Researcher: The target is a PepSY domain-containing protein from Candidatus Altarchaeales.

Target sequence: MEKLKFADAKNIVAENLKALFNVGEFEITYVEEKEDVWKINAEFKEITSTGKRYTSALFGIDAITGEVKEFRKDYMGRF

Starting minibinder: SEVFEYEVFSEKELSQEEAQAVFRSAPNVRLVSFKGKPAFEATMEDGNIYLLMPQKGGRSLLVKVRRREQ

Co-folded model of the target and the binder:
């Protein structure tokens, strides 16, 4: 059994950010692998109906299957 | 994903662009379980809560809900 590496998990984050937010650029601010889960926090700029925001998105990615098992999005501030 | 009980008020199918607009308009989004399936719970600035459930072809089902207290 071959577990997903960080690069694989980062690609899953990128795919989800594009699909959910239409975001192509982000900065990874936190990475942890624990108990076969990649926890990755991404920060990015987005244009929303209420203005321009800095946003964080936390992903919990199953290191065996690649499934997103945890997700949380929060605004951080305006720009 | 977290599991909650929900009271459902309405359902509407959204295009990919419409679903992305919901995600961008919500200050908080989290993954939850709804009827045994994963869903994104979006809390809007007006306090309304929606579940966004991805469907085939990039479309999504938008479900207007209220969390039941337990």
């Amino acid at each position: 059994m071959e577990k997903l590496k960080f690069a694989d998990a980062k690609n899953i984050v990128a795919e989800n950010l594009k699909a959910l937010f239409n975001v192509g650029e982000f900065e990874i601010t936190y990475v942890e692998e624990k108990e076969d889960v990649w926890k990755i926090n991404a920060e990015f700029k987005e244009i929303t109906s209420t203005g321009k925001r800095y946003t964080s998105a936390l992903f919990g990615i199953d290191a065996i299957t690649g499934e997103v098992k945890e997700f949380r999005k929060d605004y951080m501030g305006r720009f | 994903s977290e599991v909650f009980e929900y009271e459902v008020f309405s359902e509407k199918e959204l295009s990919q662009e419409e679903a992305q607009a919901v995600f961008r308009s919500a200050p908080n989004v989290r993954l939850v379980s709804f009827k045994g399936k994963p869903a994104f719970e979006a809390t809007m600035e007006d306090g309304n809560i929606y579940l966004l459930m991805p469907q085939k072809g990039g479309r999504s089902l938008l479900v207007k809900v209220r969390r039941r207290e337990q």

Modeller: Every structure, gain, loss and unchanged result described here is computed, not measured.

Researcher: What does Leu31Val, in the binder's second strand, do?

Modeller: It scores far below the starting design, which remains the incumbent. Leu31 lies against target Lys69, Glu70 and Phe71 and shares a backbone hydrogen bond with Phe71. With valine, no reliable binding arrangement emerges, suggesting that this shorter side chain, branched near the backbone, cannot supply leucine's packing.

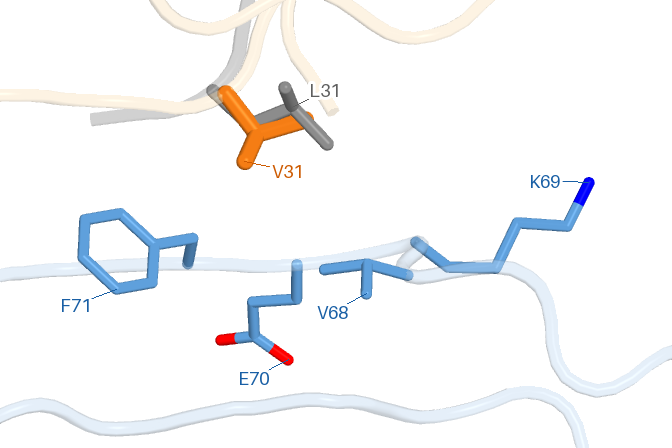
Leu31Val beside target Lys69, Glu70 and Phe71, with the old side chain gray, the new one orange and target residues blue. These views use one predicted model apiece and draw its polar contacts as dashes; the text follows the consensus of the predictions, so the two can differ.

Researcher: How about Asn28Glu/Phe40Tyr, in the second and third strands?

Modeller: The pair is computed to be favorable and becomes the incumbent. Tyr40 keeps phenylalanine's contacts with target Leu20 and Phe71. Position 28 gives up a hydrogen bond to target Asp74 and puts a negative charge near that acidic residue. These contacts do not explain the gain, and neither replacement can be credited alone.

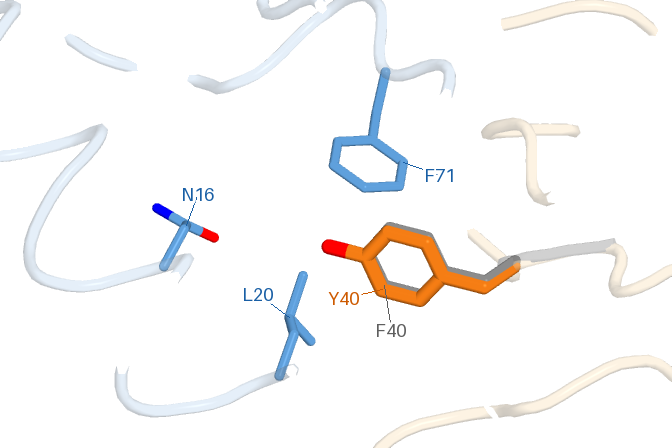
Phe40Tyr with target Asn16, Leu20 and Phe71.

Researcher: And Phe23Tyr/Leu31Ile, in the first helix and second strand?

Modeller: That variant is a much poorer predicted binder. Tyr23 preserves the packing against target Leu20 and Phe21, and binder Arg24 also reaches Phe21. Ile31 keeps the backbone bond to target Phe71 but loses Lys69. Isoleucine branches early, as valine does, so that shape may suit position 31 poorly, though tyrosine's added hydroxyl could also cost something.

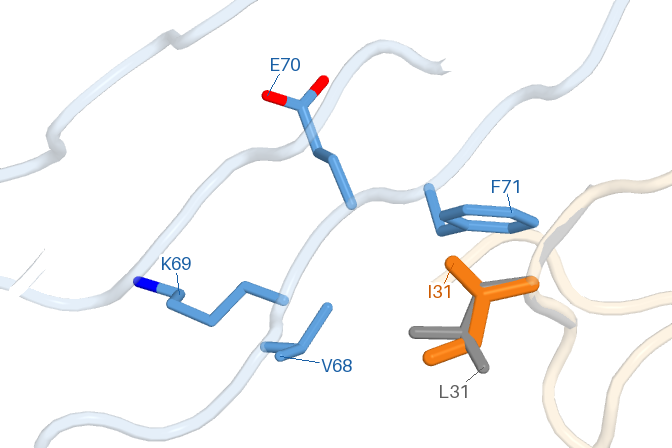
Leu31Ile with target Lys69, Glu70 and Phe71.

Researcher: What comes of Arg24Lys/Arg30Asn, in the same helix and strand?

Modeller: It is predicted to bind far more weakly. In the incumbent, Arg24 rests against target Glu46 and makes a backbone hydrogen bond with Tyr75, while Arg30 touches target Arg72 despite their like charges. The variant cannot be placed with confidence, so it is unclear which replacement does the damage.

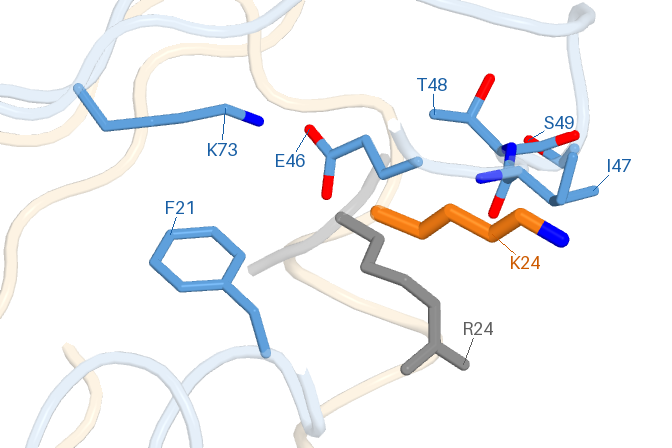
Arg24Lys, overlaid on the earlier design's pose, near target Glu46, Ile47 and Lys73.

Researcher: The next round is Arg24Gly/Val29Glu, again pairing helix and strand.

Modeller: This is computed to be strongly unfavorable, with no dependable pose. Val29 ordinarily sits against target Phe71 and Lys73, pairing its backbone with Lys73. Glutamate would bring a charge next to an aromatic ring, while glycine removes the side chain at 24 and may loosen the helix. Either could be responsible.

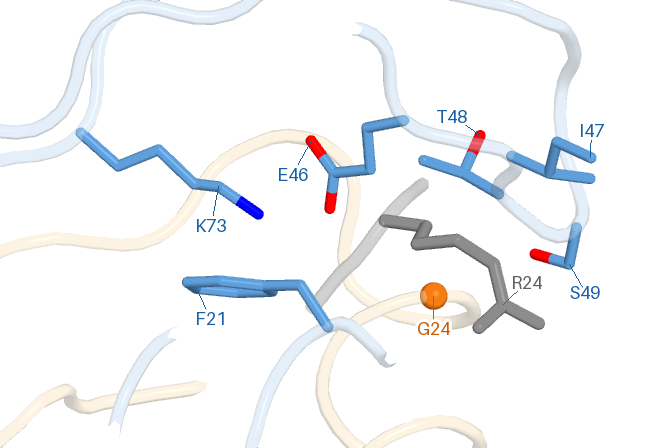
Arg24Gly with target Phe21, Glu46 and Lys73.

Researcher: What about Ser25Asp alone, at the end of the first helix?

Modeller: It is predicted to bind much more tightly and is carried forward. Asp25 retains serine's backbone hydrogen bond with target Tyr75 and now reaches target Ser49, touching it and hydrogen bonding to both its side chain and backbone. Binder Arg24 also gains contact with target Ile47. The carboxylate, a good hydrogen bond acceptor, probably secures the target's Ser49 loop.

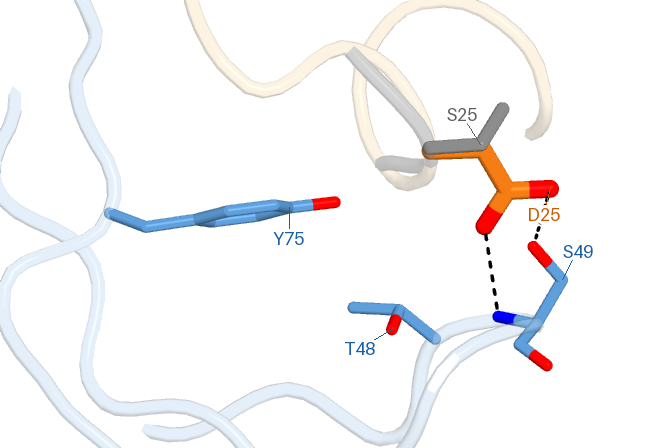
Ser25Asp with target Thr48, Ser49 and Tyr75.

Researcher: How does Gln20Tyr/Pro27Phe fare, in the helix and the loop after it?

Modeller: It scores far below the new incumbent. Tyr20 still touches target Leu20, Phe21 and Asn22 but lacks glutamine's hydrogen bond to the Ala19 backbone. Phe27 stays against target Tyr75, yet the bond between their backbones disappears. The rings apparently cannot compensate for those bonds, and proline's rigidity may also matter.

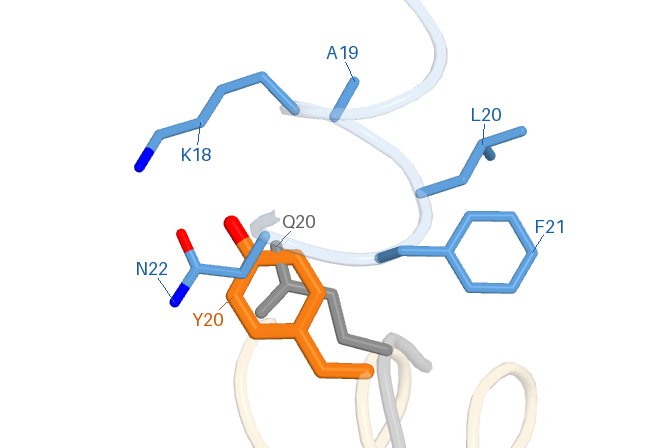
Gln20Tyr with target Ala19, Leu20, Phe21 and Asn22.

Researcher: And Gln20Met by itself?

Modeller: The result is a poorer predicted binder. Methionine loses the hydrogen bond to target Ala19 and the packing with Leu20 and Phe21, keeping only Asn22. Binder Tyr40 loses target Leu20 as well. Since methionine is roughly glutamine's size, the polar amide seems to be what holds this part in place.

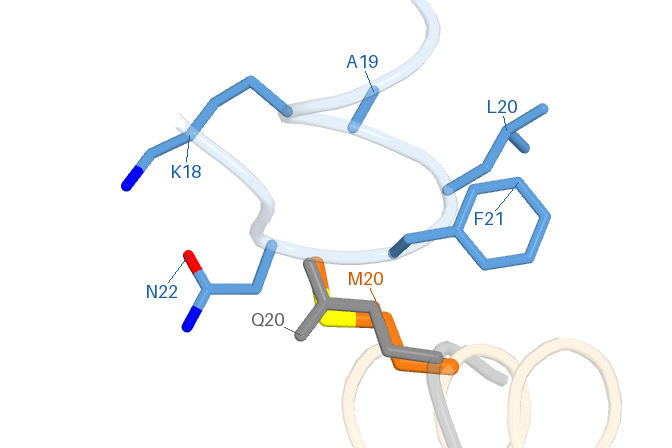
Gln20Met with target Ala19, Leu20 and Asn22.

Researcher: What happens with Arg30Ile/Ser60Trp, in the second and fifth strands?

Modeller: This variant scores above the incumbent and takes its place. Ile30 lies against target Arg72, removing a positive charge from beside it, and binder Glu28 now forms a salt bridge with that arginine. Trp60 reaches target Leu20, whereas serine had no consistent contact. Better charge pairing and added hydrophobic contact are both plausible causes, and this round does not separate them.

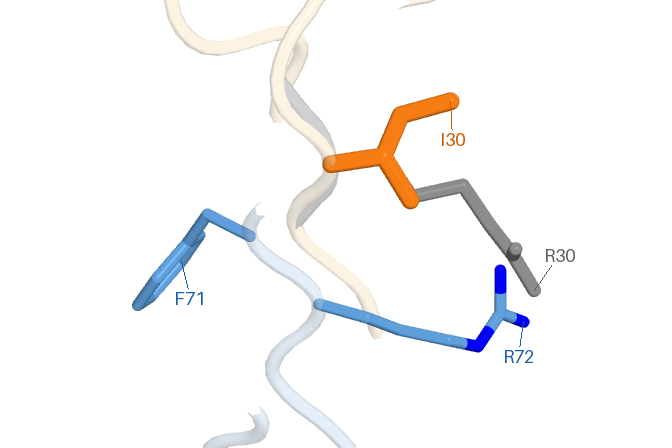
Arg30Ile with target Phe71 and Arg72.

Researcher: Does Glu45Asp, in a binder loop, change anything?

Modeller: It scores about level with the incumbent, so Glu45 stays. Glutamate touches and hydrogen bonds to target Thr50 and forms a salt bridge with Arg53, while the shorter aspartate only grazes Thr50. Those polar contacts seem to add little, perhaps because water competes for them.

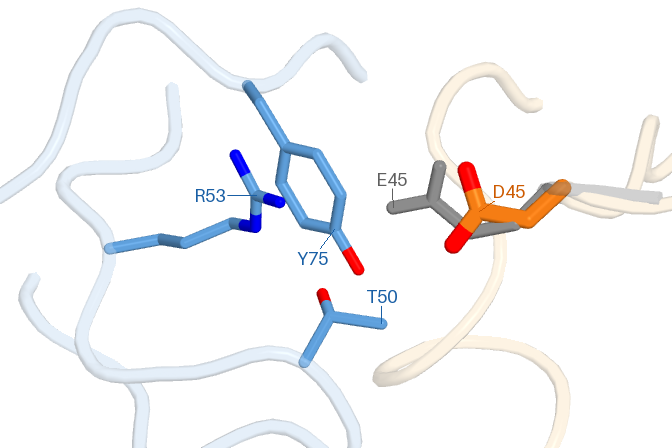
Glu45Asp with target Thr50 and Arg53.

Researcher: Next is Val29Gln/Tyr40Ala, in the second and third strands.

Modeller: Binding is predicted to be far weaker, and the binder's placement becomes uncertain. Val29 and Tyr40 both contact target Phe71, with Tyr40 also covering Leu20. Making one polar and cutting the other to a methyl group probably undermines the same hydrophobic patch, though their shares are unknown.

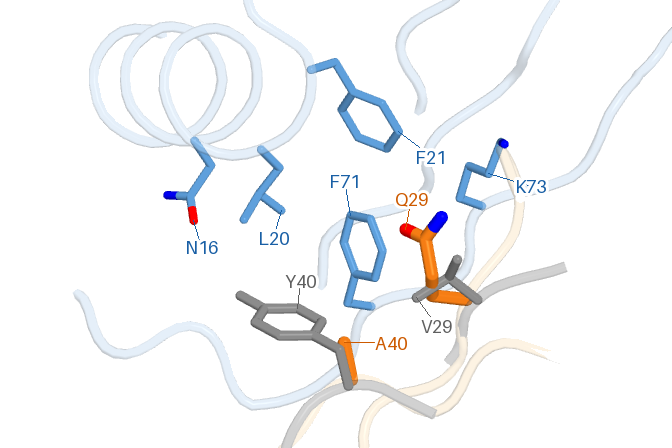
Val29Gln/Tyr40Ala, overlaid on the earlier design's pose, near target Leu20, Phe71 and Lys73.

Researcher: What of Arg24Asn/Val29Tyr?

Modeller: It is a far poorer predicted binder, with no trustworthy arrangement on the target. The incumbent's Arg24 runs along target Glu46, Ile47 and Thr48, which asparagine may not manage. Tyrosine may also be too bulky for valine's place by target Phe71 and Lys73. Neither explanation is isolated here.

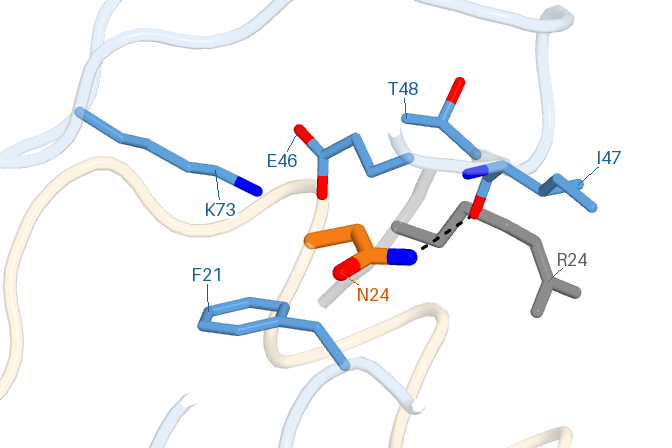
Arg24Asn with target Glu46, Ile47 and Thr48.

Researcher: How does Glu28His do, at the start of the second strand?

Modeller: Its computed effect is roughly neutral, and Glu28 is retained. Histidine gives up the salt bridge with target Arg72, but replaces the like-charge encounter with target Asp74 by a hydrogen bond. With oppositely charged target residues nearby, the loss and gain may cancel.

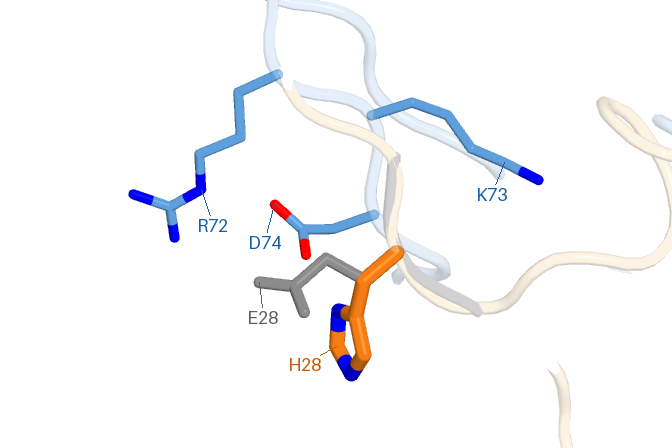
Glu28His with target Arg72 and Asp74.

Researcher: And Gln16His/Phe23Leu, both in the first helix?

Modeller: Predicted binding is about the same, so neither is kept. Gln16 only brushes target Ala19, whereas histidine settles against it and hydrogen bonds to its backbone. Leu23 maintains the contacts with target Leu20 and Phe21, while binder Gln20 loses target Asn22. An aromatic ring seems dispensable at 23, unless histidine is masking a cost.

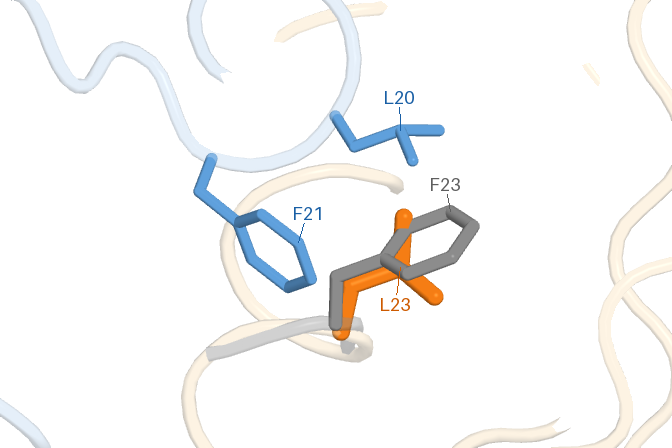
Phe23Leu with target Leu20 and Phe21.

Researcher: What does Gln16Ile/Ala26Phe give, in the helix and following loop?

Modeller: The pair is computed to be highly unfavorable. Ile16 makes no lasting contact, and Phe26 keeps the backbone hydrogen bond with target Lys73 without adding packing. Elsewhere, binder Arg24 loses target Ile47 and binder Glu45 loses target Thr50. The large ring may shift the neighboring interface, although Ile16 could contribute.

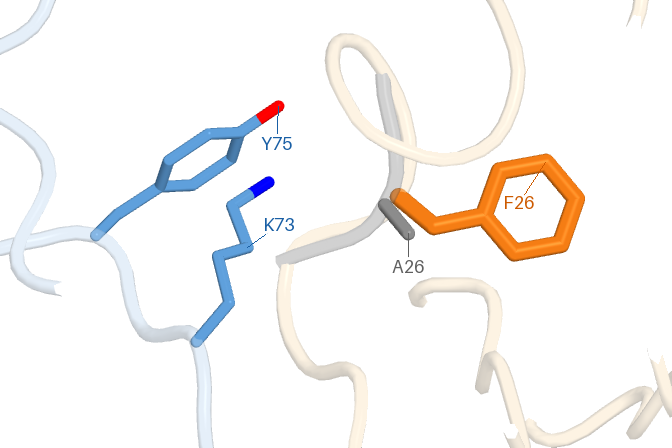
Ala26Phe with target Lys73 and Tyr75.

Researcher: What about Val29Ile alone?

Modeller: It is a comparable predicted binder, and valine stays. Isoleucine has the same contacts with target Phe71 and Lys73, including the backbone pairing. The site apparently accommodates an extra carbon on a branched hydrophobic side chain without rewarding it.

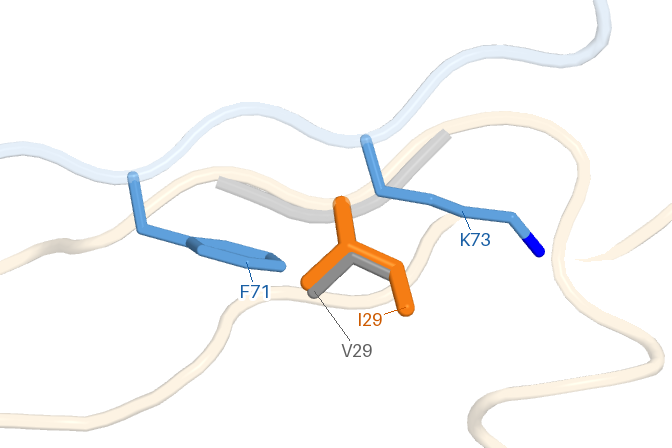
Val29Ile with target Phe71 and Lys73.

Researcher: How does Asp25Val/Ala26Leu fare, where the helix meets the loop?

Modeller: It scores far below the incumbent and has no well-defined pose. Valine cannot make aspartate's side-chain hydrogen bonds to target Ser49. Leucine may crowd the loop near target Lys73, as suspected for phenylalanine, but neither round tests position 26 alone.

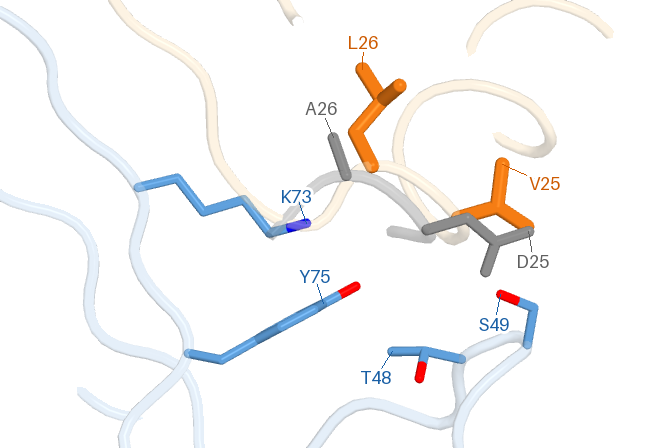
Asp25Val/Ala26Leu with target Ser49, Lys73 and Tyr75.

Researcher: And Arg24Thr on its own, in the helix?

Modeller: It is predicted to bind about as tightly, leaving the incumbent unchanged. Threonine loses target Ile47 but still touches Glu46 and Thr48, adds a hydrogen bond to Glu46, and keeps the backbone bonds with Lys73 and Tyr75. Arginine's length and charge therefore look unnecessary. The earlier losses involving position 24 may reflect the accompanying replacements, or features particular to lysine, glycine and asparagine.

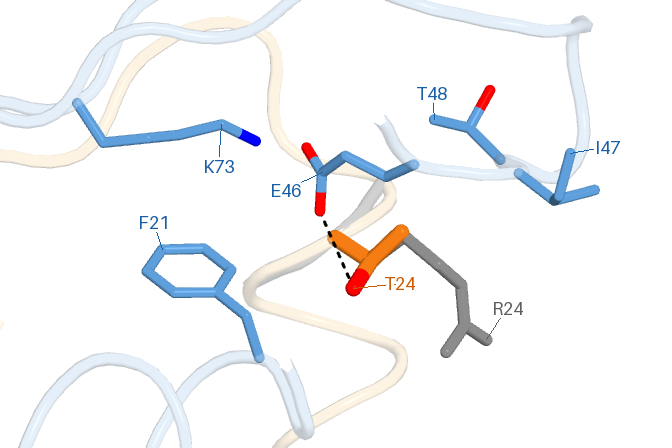
Arg24Thr with target Glu46, Ile47 and Thr48.

Researcher: What follows from Ile30Met/Glu45Gln, in the second strand and a loop?

Modeller: Together they are computed to be about neutral and are not adopted. Met30 rests against target Arg72 as isoleucine does, while Gln45 only skims target Thr50 and Arg53. Binder Gln16 gains a hydrogen bond to the target Ala19 backbone, but Arg24 loses target Ile47 and Asp25 loses its bond to the target Ser49 side chain. These shifts may offset one another.

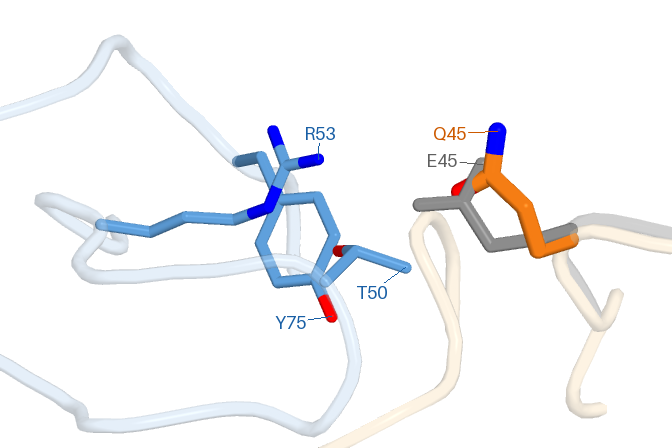
Glu45Gln with target Thr50 and Arg53.

Researcher: Which design is best overall?

Modeller: The incumbent carrying Ser25Asp/Asn28Glu/Arg30Ile/Phe40Tyr/Ser60Trp. It is a far better predicted binder than the start, with a confidently modelled interface.

Its sequence: SEVFEYEVFSEKELSQEEAQAVFRDAPEVILVSFKGKPAYEATMEDGNIYLLMPQKGGRWLLVKVRRREQ

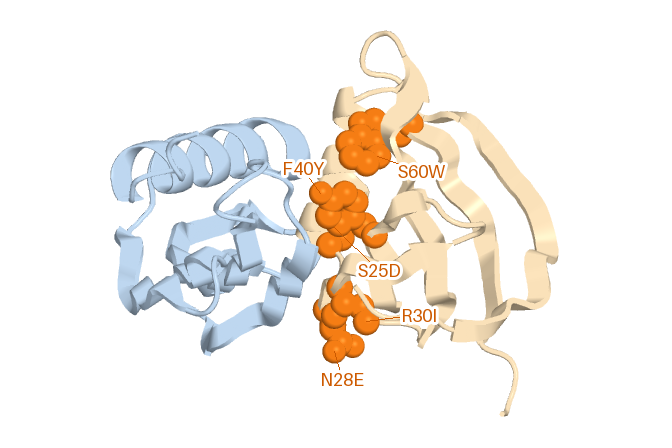
The whole final complex, with the target pale blue, the binder pale orange and side chains that differ from the start as orange spheres.

Researcher: What does this target want from a binder?

Modeller: The predictions favor backbone pairing along the target's strand, with binder Ser1, Leu31, Val29 and Pro27 bonding to target Lys69, Phe71, Lys73 and Tyr75, respectively. They also favor hydrophobic cover over target Leu20, Phe21 and Phe71. On the binder, that means leucine at 31, valine or isoleucine at 29, phenylalanine or perhaps leucine at 23, an aromatic ring at 40 and possibly tryptophan at 60.

The best-supported polar choices are aspartate at 25, facing target Ser49, and glutamine at 20, facing the target Ala19 backbone. Beside target Arg72, an uncharged hydrophobic residue at 30 appears preferable. There is some freedom elsewhere, as the binder tolerates threonine at 24, histidine at 28 and aspartate at 45.

The predictions argue directly against valine at 31 and methionine at 20. Less certainly, because the evidence comes from paired replacements, they favor keeping position 26 small, retaining Pro27, and avoiding isoleucine at 31 and polar, charged or bulky aromatic side chains at 29.